Biochemist: The target is carbon monoxide dehydrogenase from an unclassified member of the Thermoplasmatales, perhaps only one domain of it: MQFNGEFEVAAPIKEVYSFLSDIDKIIAIIPDLLSVEKIDANSSRLSVKAGLSFIKGKFNLLFEIKDRKEDDSVAVSARGSGSGSSLDLKASYALRPVDAGKTAVSWNVEMTMGGMVASMGSRVLNGAAEKYIKTLTASFQRSFEDGTKQ
The starting binder is a nanobody: QVQLQESGGGLVQAGGSLRLSCTASGRTEYIIVMGWFRQAPGKEREFVATVSRNSGSTDYADSVKGRFTISRDNAKNTVYLQMNSLKPEDTAVYYCAAKDVRTTGRPDEFAYWGQGTQVTVSS

This is the structural model for those sequences.
């Protein structure tokens, strides 16, 4: 499955890059994040609650920042399993200044799901993924609305 | 660094209700989960409830399901524990706890703890 889009954040490009390149800040906005085991600056093992209303339990994911290009882009991956299902996700975020206080973020997500969740059909999976992405995007934008007091 | 401050404890008769509050201050942007634990005299600390900061998803100990409700107000960095149908067995010091994404160690470990607030349920 593949998803892409663009959104703007009310922050300079250096500040947006600093957020996306900091694994702790990225993972802190993940919905339903239950626990974190830090491995190093580029990787953490996450426990997240399942994102579908009829699937209960936890997913255990290895989250990694795969690439960083200063003030330009960040690439990440998440892979793991839980509740009889599996997930393999790759995402990239490309940054572009709009003006001195605003940055455009172009994103692309490639996702493969297996096991029980994959059997639910593409319509249900696409709907769940879109809702989750909207939640992440909103949380990301909010991180800059009140909190850039450095 | 994060500080947690509990309030709302007290003495209540069995069948009554109390509402606990916990406010986080300091570097709260890294907090992912907040919740409540309790410890009765001579017993180990036990899990009561948690809520995810970003989604509001909750989890409860079996002993409190249906009686206790955890909620959050992210704008105030505050979580609440509404405790209904209280029993003498609920008597304990209740601790607020928070998970921080930066904490090294076990995945289930809470990095920050409040000083606790006493809840006493009389029969």
């Amino acid at each position: 499955m593949q998803f892409n889009g663009e959104f703007e954040v009310a922050a300079p490009i250096k500040e947006v890059y600093s957020f996306l390149s900091d694994i702790d800040k990225i993972i802190a906005i993940i919905p339903d994040l239950l626990s974190v085991e830090k491995i190093d600056a580029n990787s953490s093992r996450l426990s997240v609650k399942a994102g579908l209303s009829f699937i209960k339990g936890k997913f255990n994911l290895l989250f990694e920042i795969k690439d960083r290009k200063e003030d330009d882009s960040v690439a990440v991956s998440a892979r793991g399993s839980g509740s009889g299902s599996s997930l393999d996700l790759k995402a990239s975020y490309a940054l572009r200044p709009v003006d001195a206080g605003k940055t455009a973020v172009s994103w692309n997500v490639e996702m493969t799901m297996g096991g029980m969740v994959a059997s639910m059909g593409s319509r249900v999976l696409n709907g769940a993924a879109e809702k989750y992405i909207k939640t992440l995007t909103a949380s990301f934008q909010r991180s800059f609305e009140d909190g850039t007091k450095q | 660094q994060v500080q947690l401050q509990e309030s709302g404890g007290g003495l209540v008769q069995a069948g009554g209700s109390l509402r606990l509050s916990c406010t986080a201050s300091g570097r709260t942007e890294y907090i992912i989960v907040m919740g409540w634990f309790r410890q009765a005299p001579g017993k180990e600390r036990e899990f009561v409830a948690t809520v995810s900061r970003n989604s509001g998803s909750t989890d409860y100990a079996d002993s409190v399901k249906g009686r206790f409700t955890i909620s959050r107000d992210n704008a105030k960095n505050t979580v609440y524990l509404q405790m209904n149908s209280l029993k003498p067995e609920d008597t304990a010091v209740y601790y607020c706890a928070a998970k921080d994404v930066r904490t090294t160690g076990r995945p289930d470990e809470f990095a920050y703890w409040g000083q606790g607030t006493q809840v006493t349920v009389s029969s």
Both chains are numbered sequentially as shown. Which surface of the target matters, and how solid is the evidence?

Structural biologist: The site is a greasy stretch edged with charge. Helices supply Phe19, Asp24, Lys25, Ile27, Ala28, Ile29, Ser139 and Ser143; strands supply Leu34, Ser35, Val36, Lys49 and Lys58; loops supply Ile30, Pro31, Asp32, Leu33 and Gln150. Structures and binding outcomes here are all computed; nobody has measured any of them. The starting nanobody has no dependable modelled placement on the target, so its contacts can't be described.

Biochemist: Take N54Y/S57A first, both in CDR2. One substitution trades a small amide for a large aromatic ring, the other removes a hydroxyl. What happens?

Structural biologist: Computed binding goes down, and the starting design remains the incumbent. The mutant has no dependable placement either, so no contact explains the drop, and the two substitutions can't be separated.

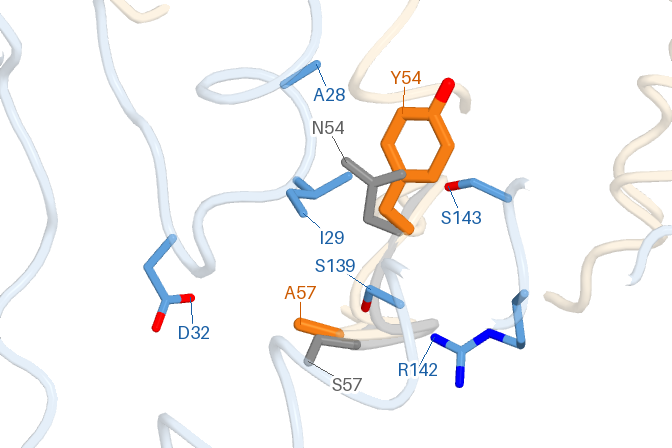
Close-up of N54Y and S57A, old side chains gray, new ones orange and target residues blue, including Ala28, Ile29 and Asp32. Dashes in these pictures mark polar contacts in a single prediction; the discussion ignores those that don't recur across predictions.

Biochemist: Next is N54V/D108Y. Asn54 in CDR2 becomes a small hydrophobic residue, and Asp108 in CDR3 exchanges its negative charge for an aromatic ring.

Structural biologist: This mutant also goes down in computed binding, so it is set aside. With neither version reliably placed, the contacts can't say which substitution is responsible.

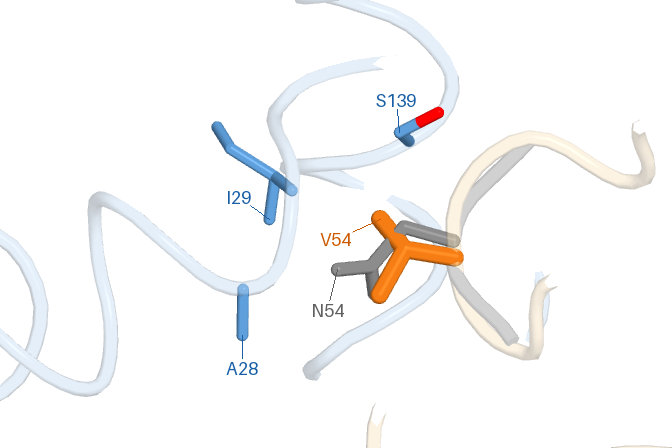
Close-up of N54V, with target residues Ala28, Ile29 and Ser139.

Biochemist: What about Y30S/K99R? Tyr30 in CDR1 loses its ring, while Lys99 in CDR3 keeps its positive charge in a bulkier form.

Structural biologist: Down again, by computed binding, and the incumbent stays. Lysine to arginine is the milder chemical change, but that doesn't prove the serine is to blame. The modelled placement is too uncertain to tell.

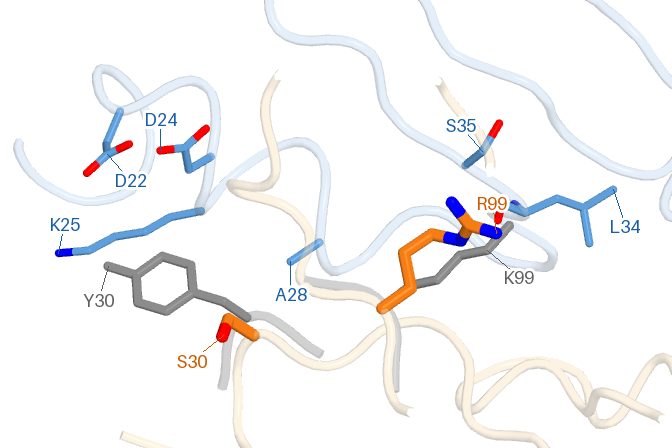
Close-up of Y30S and K99R, with target residues including Asp24, Lys25, Leu34 and Ser35.

Biochemist: Y30S returns in Y30S/I32D, where the second CDR1 substitution turns a hydrophobic isoleucine into a charged aspartate.

Structural biologist: Computed binding goes down, and neither substitution is kept. CDR1 loses both an aromatic and an aliphatic side chain here, but without a trustworthy interface the cause stays open.

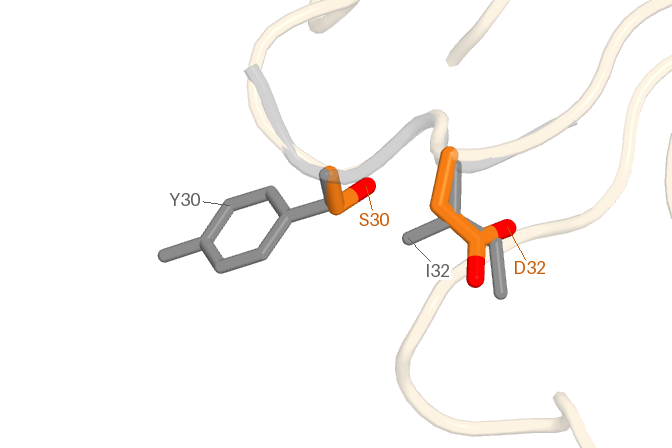
Close-up of Y30S and I32D, with no target residue near enough to be drawn.

Biochemist: Then S52K/N54Q, both in CDR2: a positive charge replaces a small hydroxyl, and an amide gets a longer side chain.

Structural biologist: The computed result goes down, leaving the incumbent unchanged. No settled contacts exist before or after, so the reason is unknown.

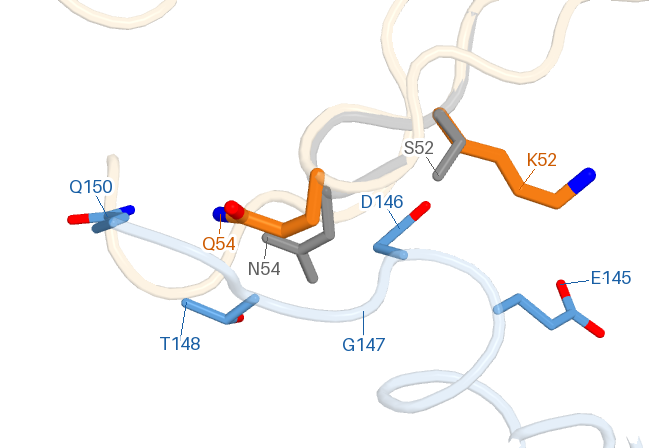
Close-up of S52K and N54Q, with target residues including Glu145, Asp146 and Gln150.

Biochemist: S52Q/S57T keeps CDR2 polar. Ser52 becomes a longer amide, and Ser57 gains a methyl group while keeping its hydroxyl.

Structural biologist: Computed binding holds level. That isn't a gain, so the incumbent stays. The pair seems tolerated, though the uncertain placement gives no contact to explain why.

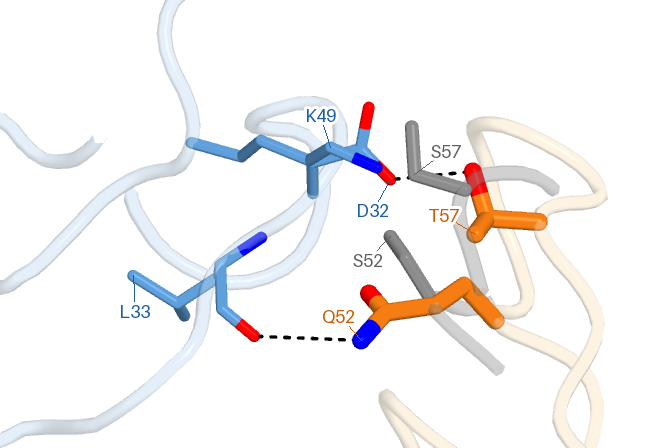
Close-up of S52Q and S57T, with target residues Asp32, Leu33 and Lys49.

Biochemist: In I32L/P107G, the CDR1 substitution only moves a branch point, while CDR3 trades a rigid proline for flexible glycine.

Structural biologist: Computed binding goes down, and the mutant is dropped. The glycine is the more drastic change on paper, but the pair was never split and the contacts are undefined.

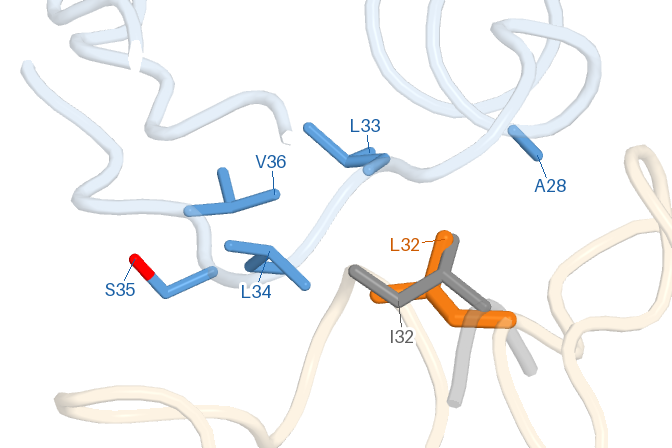
Close-up of I32L, with target residues including Ala28, Leu33 and Leu34.

Biochemist: Y30K/P107S puts a positive charge at CDR1 position 30 and a small polar residue at CDR3 position 107. How does that fare?

Structural biologist: It goes down in computed binding, so Tyr30 and Pro107 both stay. Once more, there is no reliable interface from which to draw a reason.

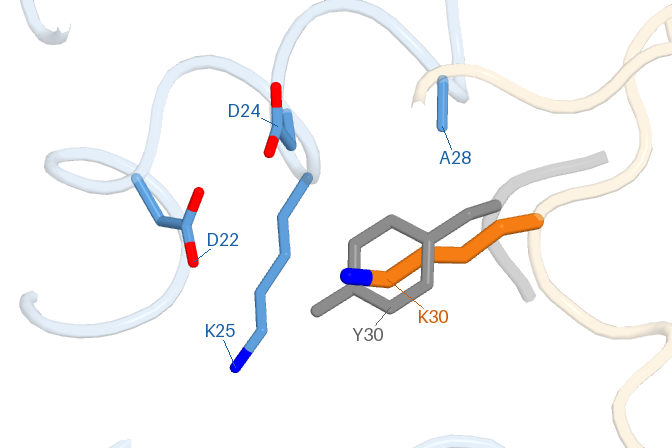
Close-up of Y30K, with target residues Asp22, Asp24, Lys25 and Ala28.

Biochemist: Now V33I/R102F. Val33 in CDR1 grows by one carbon, and Arg102 in CDR3 exchanges its charge for an aromatic ring.

Structural biologist: Computed binding goes up by a large margin, and this mutant becomes the incumbent. It also has a confident modelled placement. Binder Ile33 lies against target Leu34, and binder Phe102 rests on target Asp24. The added hydrophobic surface probably helps, but the two substitutions arrive together and share the credit.

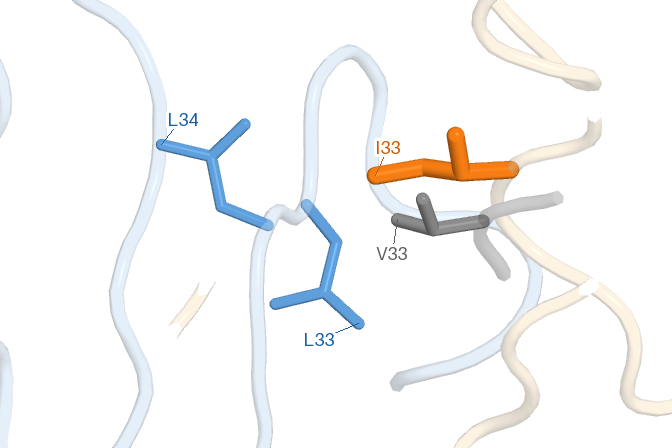
Close-up of V33I, with target residues Leu33 and Leu34.

Biochemist: With that as the incumbent, consider Y30E/T103R. CDR1 gains a negative charge and CDR3 a positive one.

Structural biologist: Computed binding goes down sharply, and both substitutions are rejected. In the incumbent, Tyr30 sits against the target's Asp24 and Lys25, while Thr103 makes slight contact with Val36. The mutant loses its dependable placement altogether. Glutamate would bring negative charge close to Asp24, a likely handicap, but T103R may contribute as well.

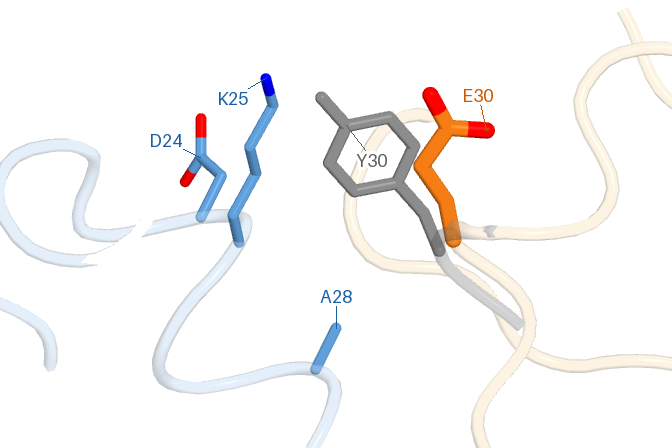
Close-up of Y30E, with target residues Asp24, Lys25 and Ala28.

Biochemist: E29F/K99R comes next. An acidic CDR1 residue becomes aromatic, and K99R reappears in CDR3 with a different partner.

Structural biologist: Computed binding goes up, and the pair is carried forward. Glu29 had only a glancing contact with the target's Ala28; Phe29 now lies against Phe19, Lys25, Ala28 and Ile29. Arg99 keeps the hydrogen bond that Lys99 made to the backbone of Leu34, and also settles against Ser35. The phenylalanine plausibly suits this largely hydrophobic pocket, though its share of the gain isn't isolated.

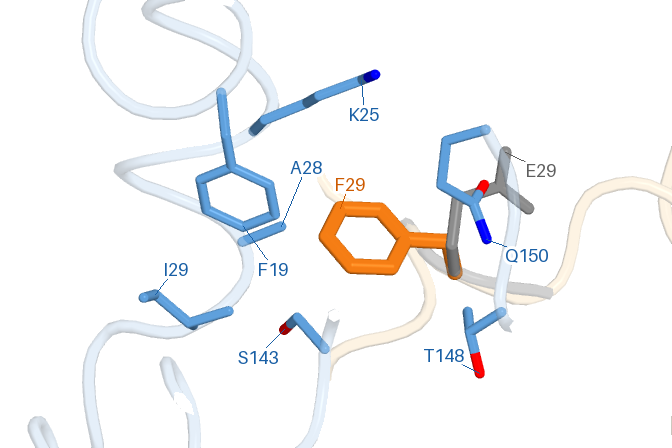
Close-up of E29F, with target residues including Phe19, Lys25, Ala28 and Ile29.

Biochemist: Against this new incumbent, S52K/P107I puts a lysine in CDR2 and swaps the CDR3 proline for a branched aliphatic residue.

Structural biologist: A steep fall: computed binding goes down far enough that the confident placement disappears. Before the change, Ser52 lightly meets the target's Asp32, and Pro107 has light contact with Leu34, Ser35 and Lys58. A lysine facing Asp32 might look attractive by charge, so the contacts don't explain the loss. The incumbent stands.

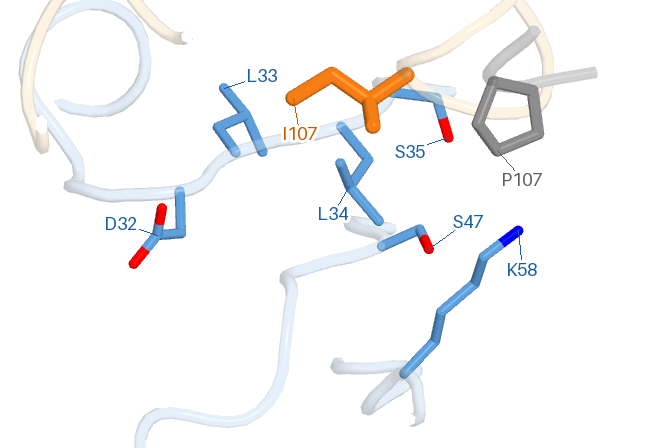
Close-up of P107I, with target residues including Leu34, Ser35 and Lys58.

Biochemist: S52N/S57N replaces two CDR2 hydroxyls with larger amides.

Structural biologist: Computed binding goes down, again by a wide margin, and the serines stay. Locally, little is lost: Asn52 lightly meets the target's Asp32 and Leu33, and Asn57 keeps the hydrogen bond to Asp32 that Ser57 made. The losses lie elsewhere, as Ile33 comes away from Leu34 and Arg99 from Ser35. Losing that packing may matter more than the preserved polar contact, but what links it to the asparagines isn't clear.

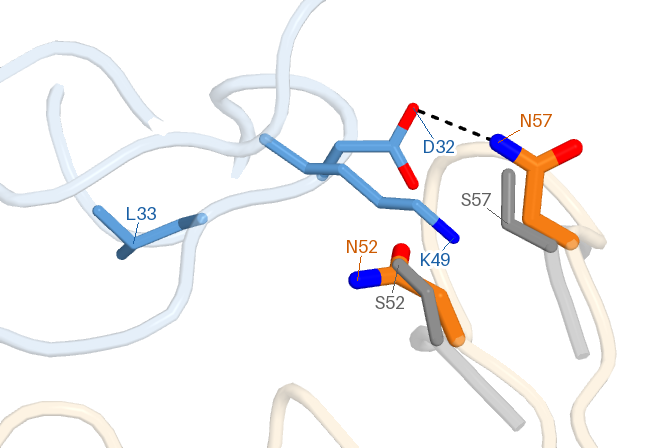
Close-up of S52N and S57N, with target residues Asp32, Leu33 and Lys49.

Biochemist: Y30H/F102R gives CDR1 a smaller, more polar ring and returns CDR3 position 102 to its original arginine.

Structural biologist: Computed binding goes down heavily, and neither substitution is kept. The incumbent's Tyr30 rests on Asp24 and Lys25 of the target, and its Phe102 on Asp24. The mutant has no dependable placement. Arginine's charge should suit Asp24, yet it doesn't rescue this pair; the lost aromatic surface may cost more.

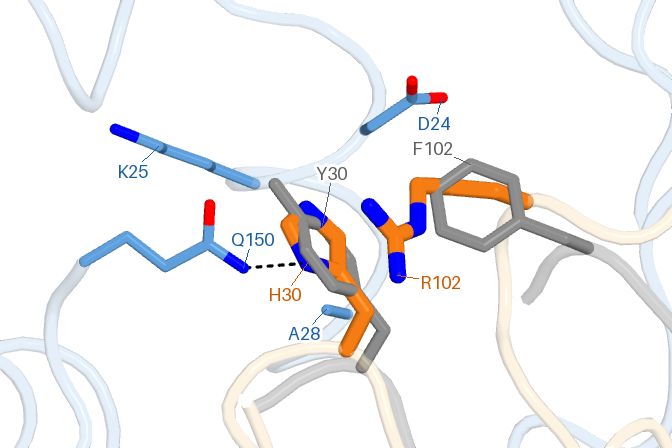
Close-up of Y30H and F102R, with target residues including Asp24, Lys25 and Ala28.

Biochemist: S52L/N54L makes two polar CDR2 positions aliphatic. Where does that leave us?

Structural biologist: Computed binding goes up, and this mutant takes over as the incumbent. Ser52 had only light contact with Asp32, whereas Leu52 covers the target's Asp32, Leu34 and Lys49. Asn54 gives up hydrogen bonds to the backbone of Ala28 and Ile30, but Leu54 still lies on Ile29 and now reaches Pro31. Nearby, binder Ser55 gains hydrogen bonds to Pro31, and Ser57 switches its hydrogen bond from Asp32 to Lys49. Greater hydrophobic contact probably outweighs the lost polar bonds, with the two leucines untested separately.

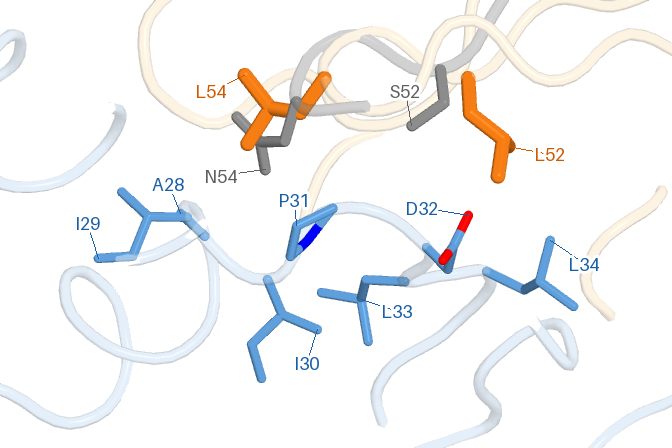
Close-up of S52L and N54L, with target residues including Ile29, Pro31, Asp32 and Leu34.

Biochemist: Starting from that mutant, S57P/T58S brings a rigid proline to the end of CDR2 and trims a methyl group beside it.

Structural biologist: Computed binding goes down, so both substitutions are discarded. Ser57 had a hydrogen bond to the target's Lys49; Pro57 offers only slight contact with Asp32 and Lys49. Position 58 touches Lys49 lightly either way. Ser55 also loses its hydrogen bonds and packing at Pro31. Proline has no hydroxyl to replace serine's, which likely accounts for part of the drop.

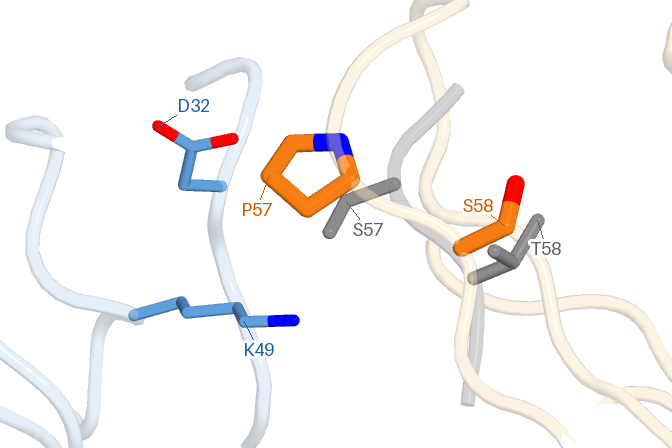
Close-up of S57P and T58S, with target residues Asp32 and Lys49.

Biochemist: L54V/G105S shortens the new CDR2 leucine and adds a small hydroxyl in CDR3.

Structural biologist: Computed binding is essentially unchanged, so the incumbent keeps its place. Val54 still covers Ile29 and Pro31 and adds Ile30, while binder Arg53 gains a hydrogen bond to the backbone of Ala28. Gly105 had slight contact with Ser35, and Ser105 has no lasting one. Valine is still hydrophobic, which may be why it is tolerated here.

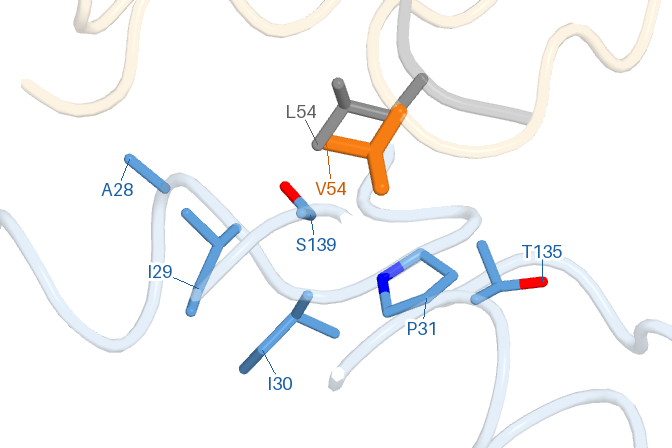
Close-up of L54V, with target residues including Ile29, Ile30 and Pro31.

Biochemist: And Y30S/I33L, both in CDR1? The first removes the ring again; the second keeps the size and greasiness of isoleucine but changes its shape.

Structural biologist: Computed binding goes down dramatically, and the incumbent survives. Its Tyr30 lies against the target's Asp24 and Lys25, and its Ile33 against Leu34; the mutant keeps no dependable placement. Loss of the tyrosine's broad surface is a plausible cause, but the leucine can't be cleared.

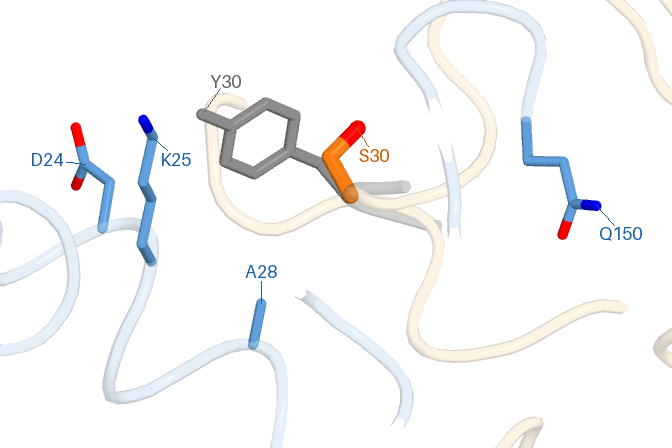
Close-up of Y30S, with target residues including Asp24, Lys25 and Ala28.

Biochemist: So which design ends up best?

Structural biologist: The S52L/N54L mutant, which also carries V33I, R102F, E29F and K99R. Its computed binding is far above the starting design's, and its modelled interface is confident. Its sequence is: QVQLQESGGGLVQAGGSLRLSCTASGRTFYIIIMGWFRQAPGKEREFVATVLRLSGSTDYADSVKGRFTISRDNAKNTVYLQMNSLKPEDTAVYYCAARDVFTTGRPDEFAYWGQGTQVTVSS

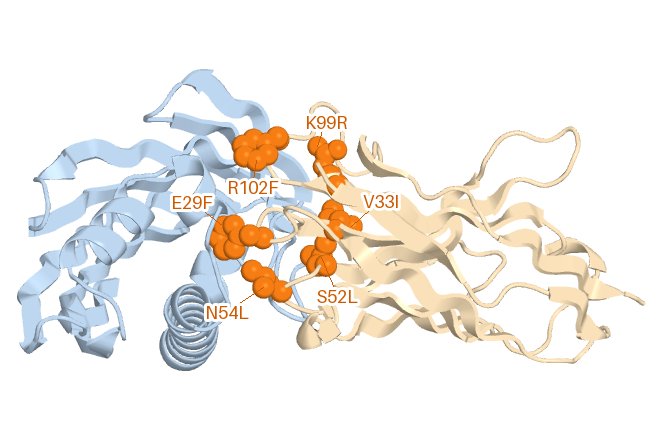
The whole final complex, target pale blue and binder pale orange, with side chains that differ from the start as orange spheres.

Biochemist: What does this target want from a binder?

Structural biologist: The predictions favor hydrophobic side chains across the stretch from Ala28 to Leu34, with a few polar anchors around it. In CDR1, they favor phenylalanine at 29, tyrosine at 30, and isoleucine at 32 and 33. Every replacement tried for Tyr30, whether serine, lysine, glutamate or histidine, comes out worse, though always alongside another substitution. Phenylalanine at 102 in CDR3 completes the contact with Asp24.

In CDR2, leucine suits 52, and leucine or valine suits 54 once the confident placement exists; valine at 54 did not help the starting design. Ser55 and Ser57 are worth keeping for their hydrogen bonds to Pro31, Asp32 and Lys49. In CDR3, either lysine or arginine at 99 can reach the backbone of Leu34, Val101 lies against Ala28 and Val36, and Pro107 meets Leu34.

What to avoid, with the doubt that paired substitutions leave: losing the tyrosine at 30, charge at 32, lysine or asparagine at 52, proline at 57, and glycine, serine or isoleucine at 107. Matching charges on paper is a weak guide here, because neither lysine near Asp32 nor arginine near Asp24 came with a predicted gain.